Editing a minibinder against a Noviherbaspirillum translational machinery protein

The target is a translational machinery protein from Noviherbaspirillum: MPSNQVVVWIDYDQACVSRFDSARVKTETIKTYAPAAGASKTVRSIIAPDTARYFDDIARSISDADGILIVGPGFERLELLVHLRKGYPDVADRILALETVDDPSEEAMVPWAKKHFSDSPLPA

The starting design is a minibinder of 66 residues: QRRRGESAEDFFEFLFAILDDINEKKGSLSPARVRRYVRLLLQSAKDEGDEEKFREFRRRARRILQ

A model of the two together, with the target as the first chain:
Amino acid sequence: MPSNQVVVWIDYDQACVSRFDSARVKTETIKTYAPAAGASKTVRSIIAPDTARYFDDIARSISDADGILIVGPGFERLELLVHLRKGYPDVADRILALETVDDPSEEAMVPWAKKHFSDSPLPA
Amino acid sequence: QRRRGESAEDFFEFLFAILDDINEKKGSLSPARVRRYVRLLLQSAKDEGDEEKFREFRRRARRILQ
Repeated sequence: MPSNQVVVWIDYDQACVSRFDSARVKTETIKTYAPAAGASKTVRSIIAPDTARYFDDIARSISDADGILIVGPGFERLELLVHLRKGYPDVADRILALETVDDPSEEAMVPWAKKHFSDSPLPA
Repeated sequence: QRRRGESAEDFFEFLFAILDDINEKKGSLSPARVRRYVRLLLQSAKDEGDEEKFREFRRRARRILQ
């Protein structure tokens, strides 16, 4: 009965997907396809095809998760939520929280995972 | 240290836009999904720290959930 719990740390450049499985933590990095021009023109910005591809890669990586936490320093947390509720509503149903987290390290994810994934064995 | 989402004003504009989209589509979303999405947005709005904008956001969110 192990849980498959995931923390996605996301910013404009990359997503760090940390999987918490039976007290193990495994992290993969998904790089954006978009150029480093990362200019946010408006709050209602249109998702460019490269950004959509990036979010699709993230969605596929977390599609089997039982619980999902989206964290990061900026708007990408909200943009990912919008993307998931539109194209992956079953994945979006498993999002437990969005949190502001500046530090992308695996070590920084553990306290947030403990806070939100109470029925999963976690390291330390 | 890093600010990637621009100003807090821009962040709240995006939150309000998402809330409006959910409200527009609430007839086609399940009530459970509406509550889930709105709850996630409420927490983000609260954590941003602008109490006045949060109260406005919360008021509109509560209307959607009625």

Every structure and binding outcome here is a computed prediction, not a laboratory measurement.

Can you tell whether the binder edits I22N/R36Y damage the interface with the target? Yes, predicted binding suffers badly. In the starting design, the binder's I22 only grazes target R85, while its R36 rests against target D93 and hydrogen bonds to that residue's backbone. The variant cannot be placed reliably on the target, so its new contacts are unknown. Asparagine is a poor helix former, and a stiff tyrosine ring may not fit where a flexible arginine does, but either edit could be responsible. The starting design remains the running best.

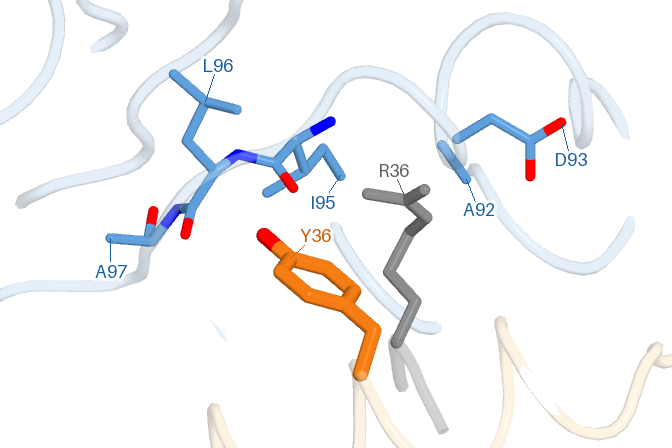
R36Y, with the variant overlaid on the earlier design's pose near target A92, D93 and I95, showing the old side chain in gray, the new one in orange and target residues in blue. In every panel, a dashed line is a polar contact in that particular model; the text counts only contacts that most of the models share.

What does E13K/F14Q do to binding? It greatly weakens predicted binding. Binder E13 has no lasting contact with the target, whereas F14, beside it on the first helix, lies against target V43, F75, L78 and E79. No dependable bound structure emerges for the variant. A neutral, polar glutamine may give up nonpolar packing without offering anything in return, although the charge reversal at binder position 13 could also contribute. Neither edit is kept.

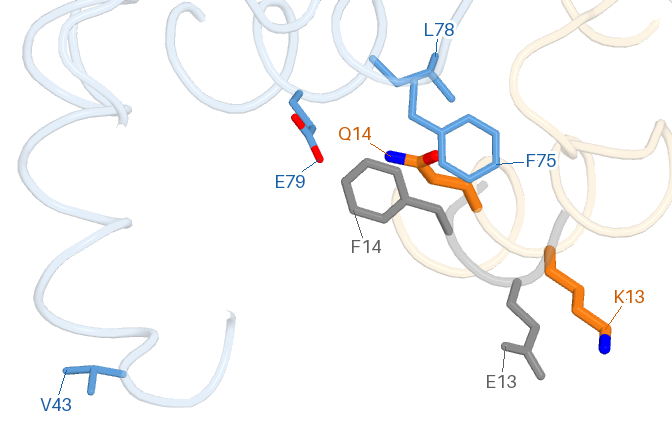
F14Q and E13K, with target V43, F75, L78 and E79.

Would the R4K variant bind the target more weakly than the running best, or more strongly? Much more weakly, the prediction says. R4 sits in a loop near the binder's N terminus and brushes target Y12 and E76, while the lysine keeps no steady hold on the target. Lysine preserves the positive charge but lacks arginine's broad hydrogen bonding group. Even so, such faint contacts do not explain so large a loss. The binder keeps R4.

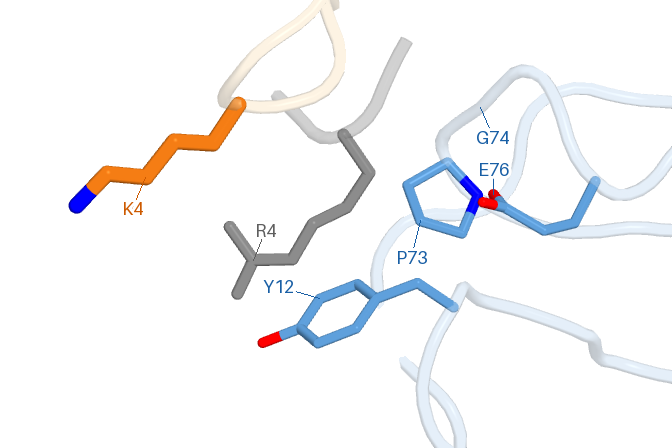
R4K, with target Y12, P73, G74 and E76.

How does F11Y/L40N alter the way the binder recognises the target? Predicted recognition worsens sharply. Binder F11, on the first helix, presses against target F75, R77 and L78. Binder L40, on the second, nestles among target L81, I95, A97 and L98. Both edits bring polar groups to largely nonpolar surfaces, and the variant has no clear placement. Burying a hydroxyl or an amide without a hydrogen bond partner is costly, which is a plausible reason, though the two effects cannot be separated. Both edits are dropped.

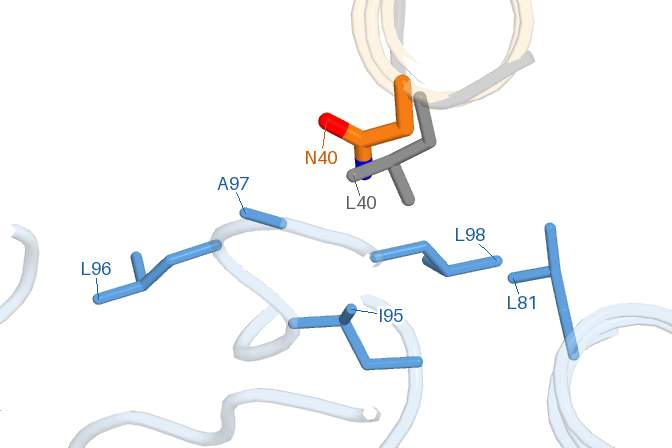
L40N, with the variant overlaid on the earlier design's pose among target L81, I95, A97 and L98.

Does R33Y damage the interface between this binder and the target? Yes, binding is expected to suffer greatly. R33, on the binder's second helix, leans on target P89 and D93 and forms a salt bridge with D93. With tyrosine there, the binder finds no convincing position on the target. This edit comes alone, so the loss belongs to it, and the likely reason is that a neutral ring cannot replace the pairing of opposite charges. The arginine stays.

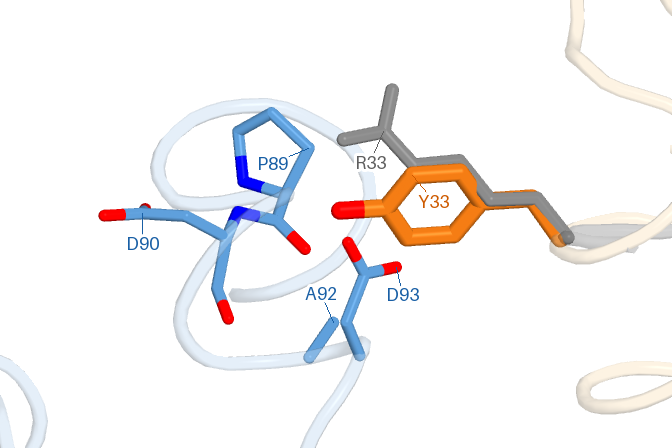
R33Y, with the variant superimposed on the earlier design's pose beside target P89, D90, A92 and D93.

What does F14L/Y37K do to binding? Modelled binding becomes far weaker. Before the edits, binder F14 covers target V43, F75, L78 and E79, and binder Y37 lies against target R85. Afterwards the arrangement is too uncertain to read. Leucine is smaller than phenylalanine but still nonpolar, whereas lysine replaces a ring beside a positive arginine with another positive charge. That makes Y37K the likelier culprit on chemical grounds, though this trial does not isolate it. The pair is discarded.

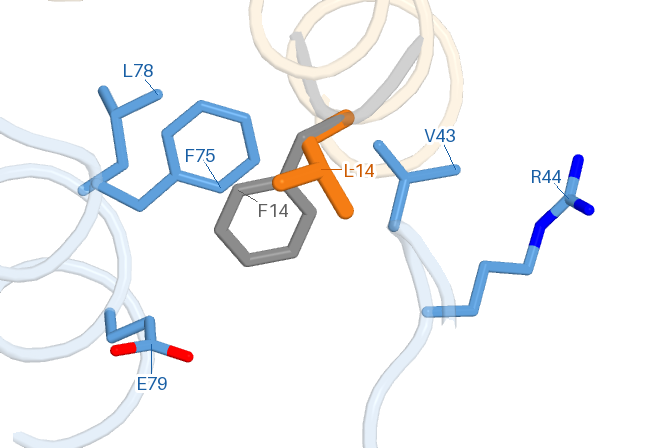
F14L, with the variant overlaid on the earlier design's pose near target V43, F75, L78 and E79.

Would the F11T/E13W variant bind more weakly than the running best, or more strongly? Far more weakly, by prediction. The edits remove the binder's F11 ring from target F75, R77 and L78 and add a bulky tryptophan at a position with no stable target contact. No trustworthy complex results. Threonine is short, partly polar and not well suited to a helix, so it probably fills the ring's space poorly, but the tryptophan may share the blame. The running best is unchanged.

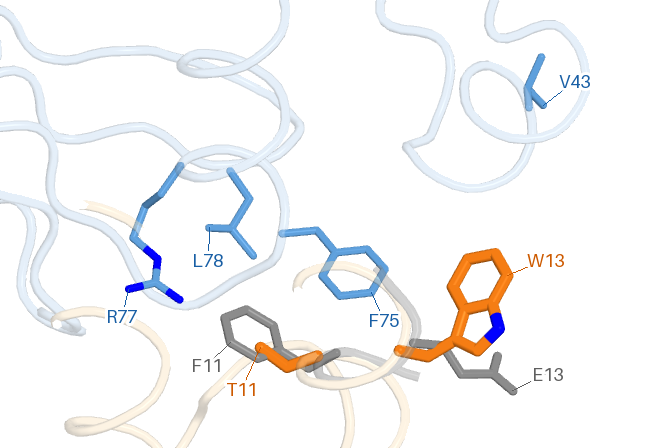
F11T and E13W, with target V43, F75, R77 and L78.

How does R36H/L40N alter recognition of the target? Computed recognition becomes much worse. In the running best, binder R36 hydrogen bonds to the backbone of target D93, and binder L40 fills the patch formed by target L81, I95, A97 and L98. The variant's contacts cannot be assigned with confidence. L40N has now appeared in two large losses with different partners, which suggests that this patch disfavors a polar amide, although the edit is not tested alone. Neither change carries forward.

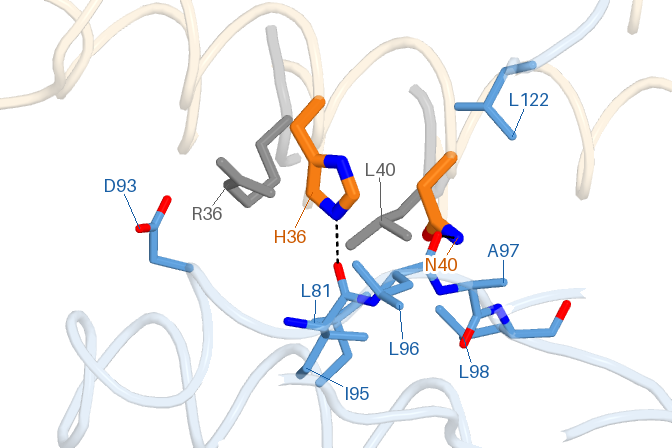
L40N and R36H, with target L81, D93, I95, A97 and L98.

Can you tell whether F11V damages the interface? Yes, predicted binding suffers. The binder's phenylalanine reaches target F75, R77 and L78, but valine reaches only F75. Elsewhere, binder R36 gains a hydrogen bond to the backbone of target I95, and binder Y37 gains contact with target A92, yet these evidently do not make up the difference. Nonpolar character alone seems insufficient at binder position 11, where the side chain also appears to need length. The starting design is still the running best.

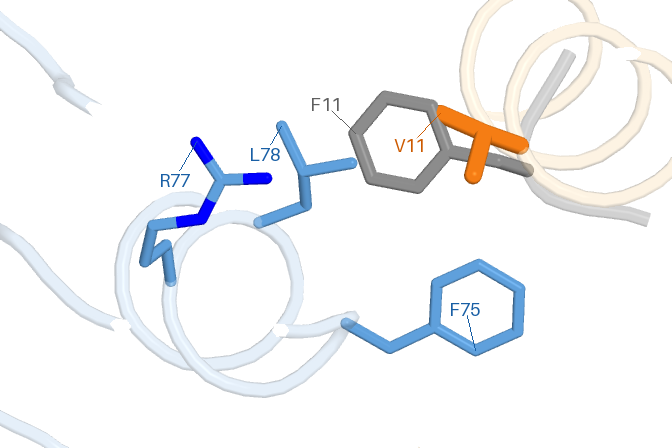
F11V, with target F75, R77 and L78.

What does F14L/R36L do to binding? It strengthens predicted binding, and the variant becomes the running best. Binder L14 keeps contact with target F75 and L78 while letting go of V43 and E79. Binder L36 still rests on target D93 but cannot make arginine's hydrogen bond. Meanwhile, binder R39 gains a hydrogen bond to the backbone of target L96.

The edited positions lose contacts, so the benefit may come from that new bond or from leucine's good fit in a helix, and neither edit can take the credit alone. The result does show that the binder can do without F14 and R36, which adds to the suspicion that Y37K drives the loss in F14L/Y37K.

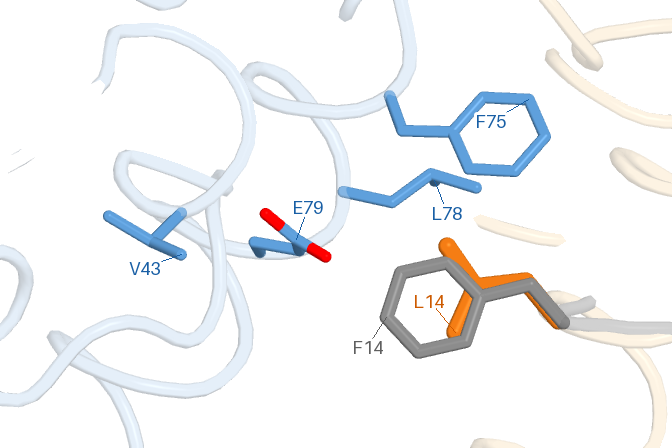
F14L, with target V43, F75, L78 and E79.

Would the F11M variant bind more weakly than the running best, or more strongly? More strongly, according to the prediction, and the edit is carried forward. Binder M11 retains target F75 and L78, gives up R77 and picks up G74. Target R77 now forms a salt bridge with binder E48. Methionine is long, nonpolar and flexible, so it plausibly supplies the reach that valine lacks while leaving the target's arginine freer to meet a charged partner.

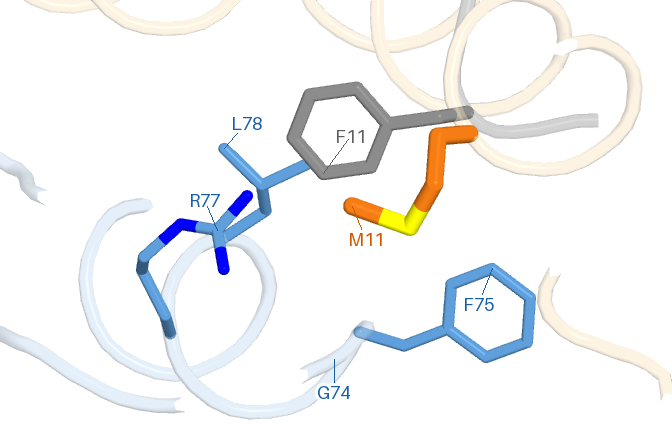
F11M, with target G74, F75, R77 and L78.

How does I18F alter the way the binder recognises the target? Modelled recognition deteriorates severely. I18, on the binder's first helix, fits against L78 and V82 on a target helix, and with phenylalanine in its place no reliable binding arrangement appears. Both side chains are nonpolar, so size or shape is the likely problem: a rigid ring may hold apart helices that isoleucine allows to meet. The binder retains I18.

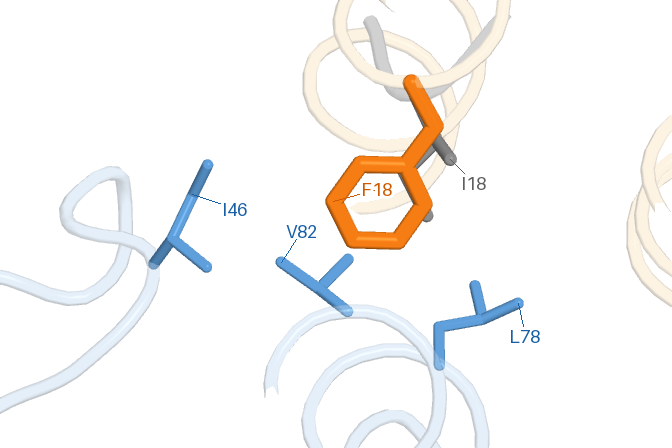
I18F, with target I46, L78 and V82.

Does M11S damage the interface with the target? Yes, computed binding suffers heavily. Binder M11 spans target G74, F75 and L78, whereas the serine variant has no well-defined place on the target. A small polar side chain probably leaves this surface uncovered, in keeping with the earlier loss from valine. Methionine remains in the running best.

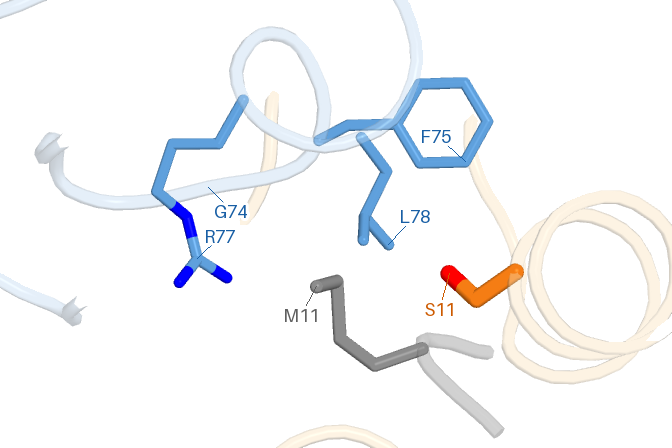
M11S, with target G74, F75, R77 and L78.

What does R2Q/L40M do to binding? It is predicted to weaken binding greatly. R2, in the binder's opening loop, only skims target P73 and D102, while binder L40 sits among target L81, I95, A97 and L98. The variant yields no credible bound structure. If L40M is responsible, this patch favors leucine's branched shape as well as its nonpolar character. However, R4K shows that editing a lightly engaged loop arginine can be costly too, so R2Q cannot be dismissed. Both edits are set aside.

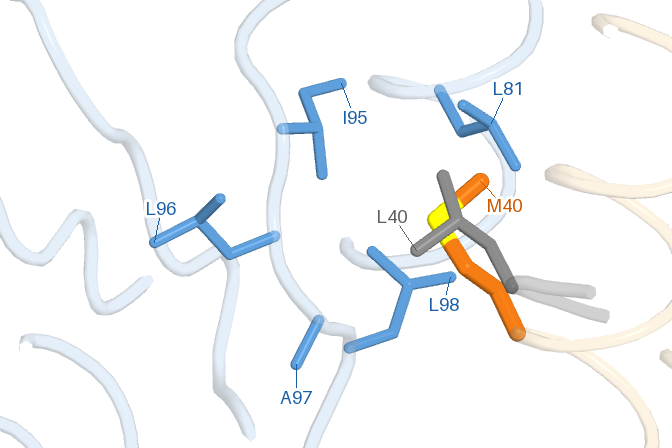
L40M, with the variant superimposed on the earlier design's pose among target L81, I95, A97 and L98.

Would the L14R/K25E variant bind more weakly than the running best, or more strongly? It is expected to bind more strongly, and it becomes the running best. Binder R14 loses leucine's contact with target L78 but still lies against F75 and adds a salt bridge to target E79. Farther along the first helix, binder K25 only grazes the like-charged target R85, whereas E25 forms salt bridges with target R85 and K86. Binder D21 also gains a salt bridge to target K86. Each edit sets a charge opposite its complement, which probably explains the gain, though their separate shares are unknown.

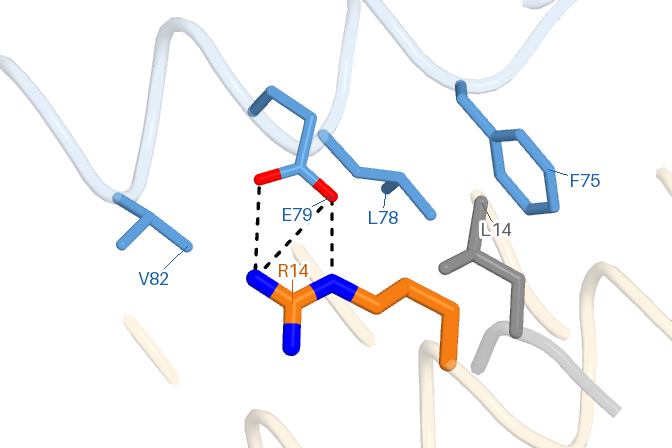
L14R, with target F75, L78, E79 and V82.

How does D47L alter recognition of the target? Predicted recognition is about the same. D47, on the binder's second helix, holds a negative charge close to target E99, and leucine replaces that arrangement with simple packing against E99. Removing a like charge might seem helpful, but the repulsion may be mild if water screens it. The edit is not carried forward.

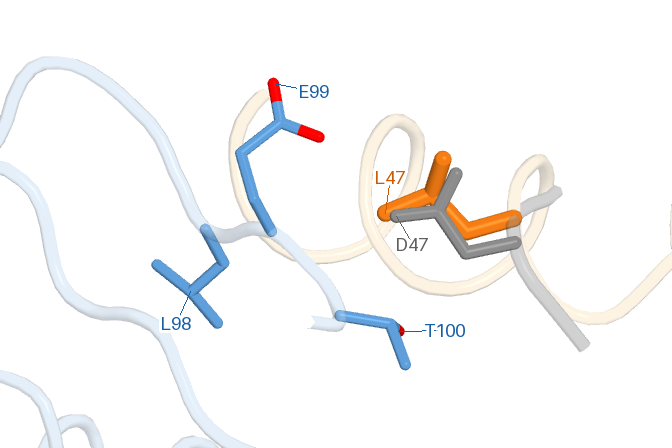
D47L, with target L98, E99 and T100.

The best design overall carries F11M/F14R/K25E/R36L relative to the start. It is predicted to bind far better than the starting design, and its interface is modelled with confidence.

Its sequence is: QRRRGESAEDMFERLFAILDDINEEKGSLSPARVRLYVRLLLQSAKDEGDEEKFREFRRRARRILQ

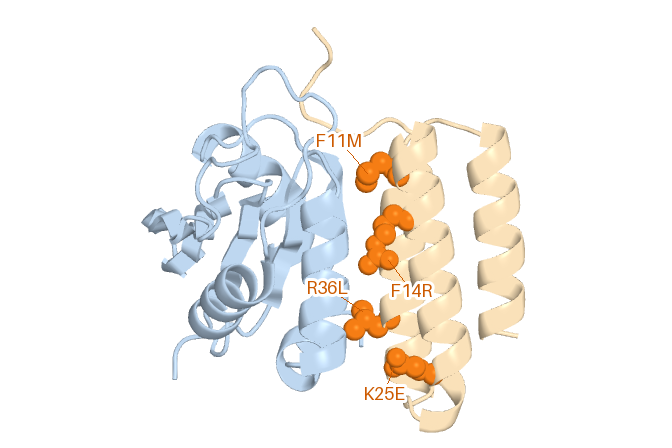
The whole final complex, with the target in pale blue, the binder in pale orange and the side chains that differ from the start as orange spheres.

Against this target, the predictions favor a closely fitted nonpolar core. Binder position 11 does best with a long nonpolar side chain against target G74, F75 and L78, with methionine ahead of phenylalanine. Binder L15 also meets target L78, and binder I18 covers target L78 and V82. On the second helix, binder L40 occupies the patch of target L81, I95, A97 and L98, while binder L36 and Y37 rest on target D93 and R85 respectively. The evidence for those second-helix choices comes only from paired edits.

Around that core, the predictions favor complementary charges. Arginine at binder position 14 pairs with target E79, and arginine at 33 pairs with target D90 and D93. Acidic side chains at binder positions 21 and 25 meet target R85 and K86, and another at 48 meets target R77.

The predictions argue against short or polar side chains at binder position 11, a bulky ring at 18 and tyrosine in place of the charge at 33. Less certainly, they disfavor lysine at 37 and asparagine or methionine at 40. They also favor keeping the binder's R4, where even lysine brings a large predicted loss that the contacts do not explain.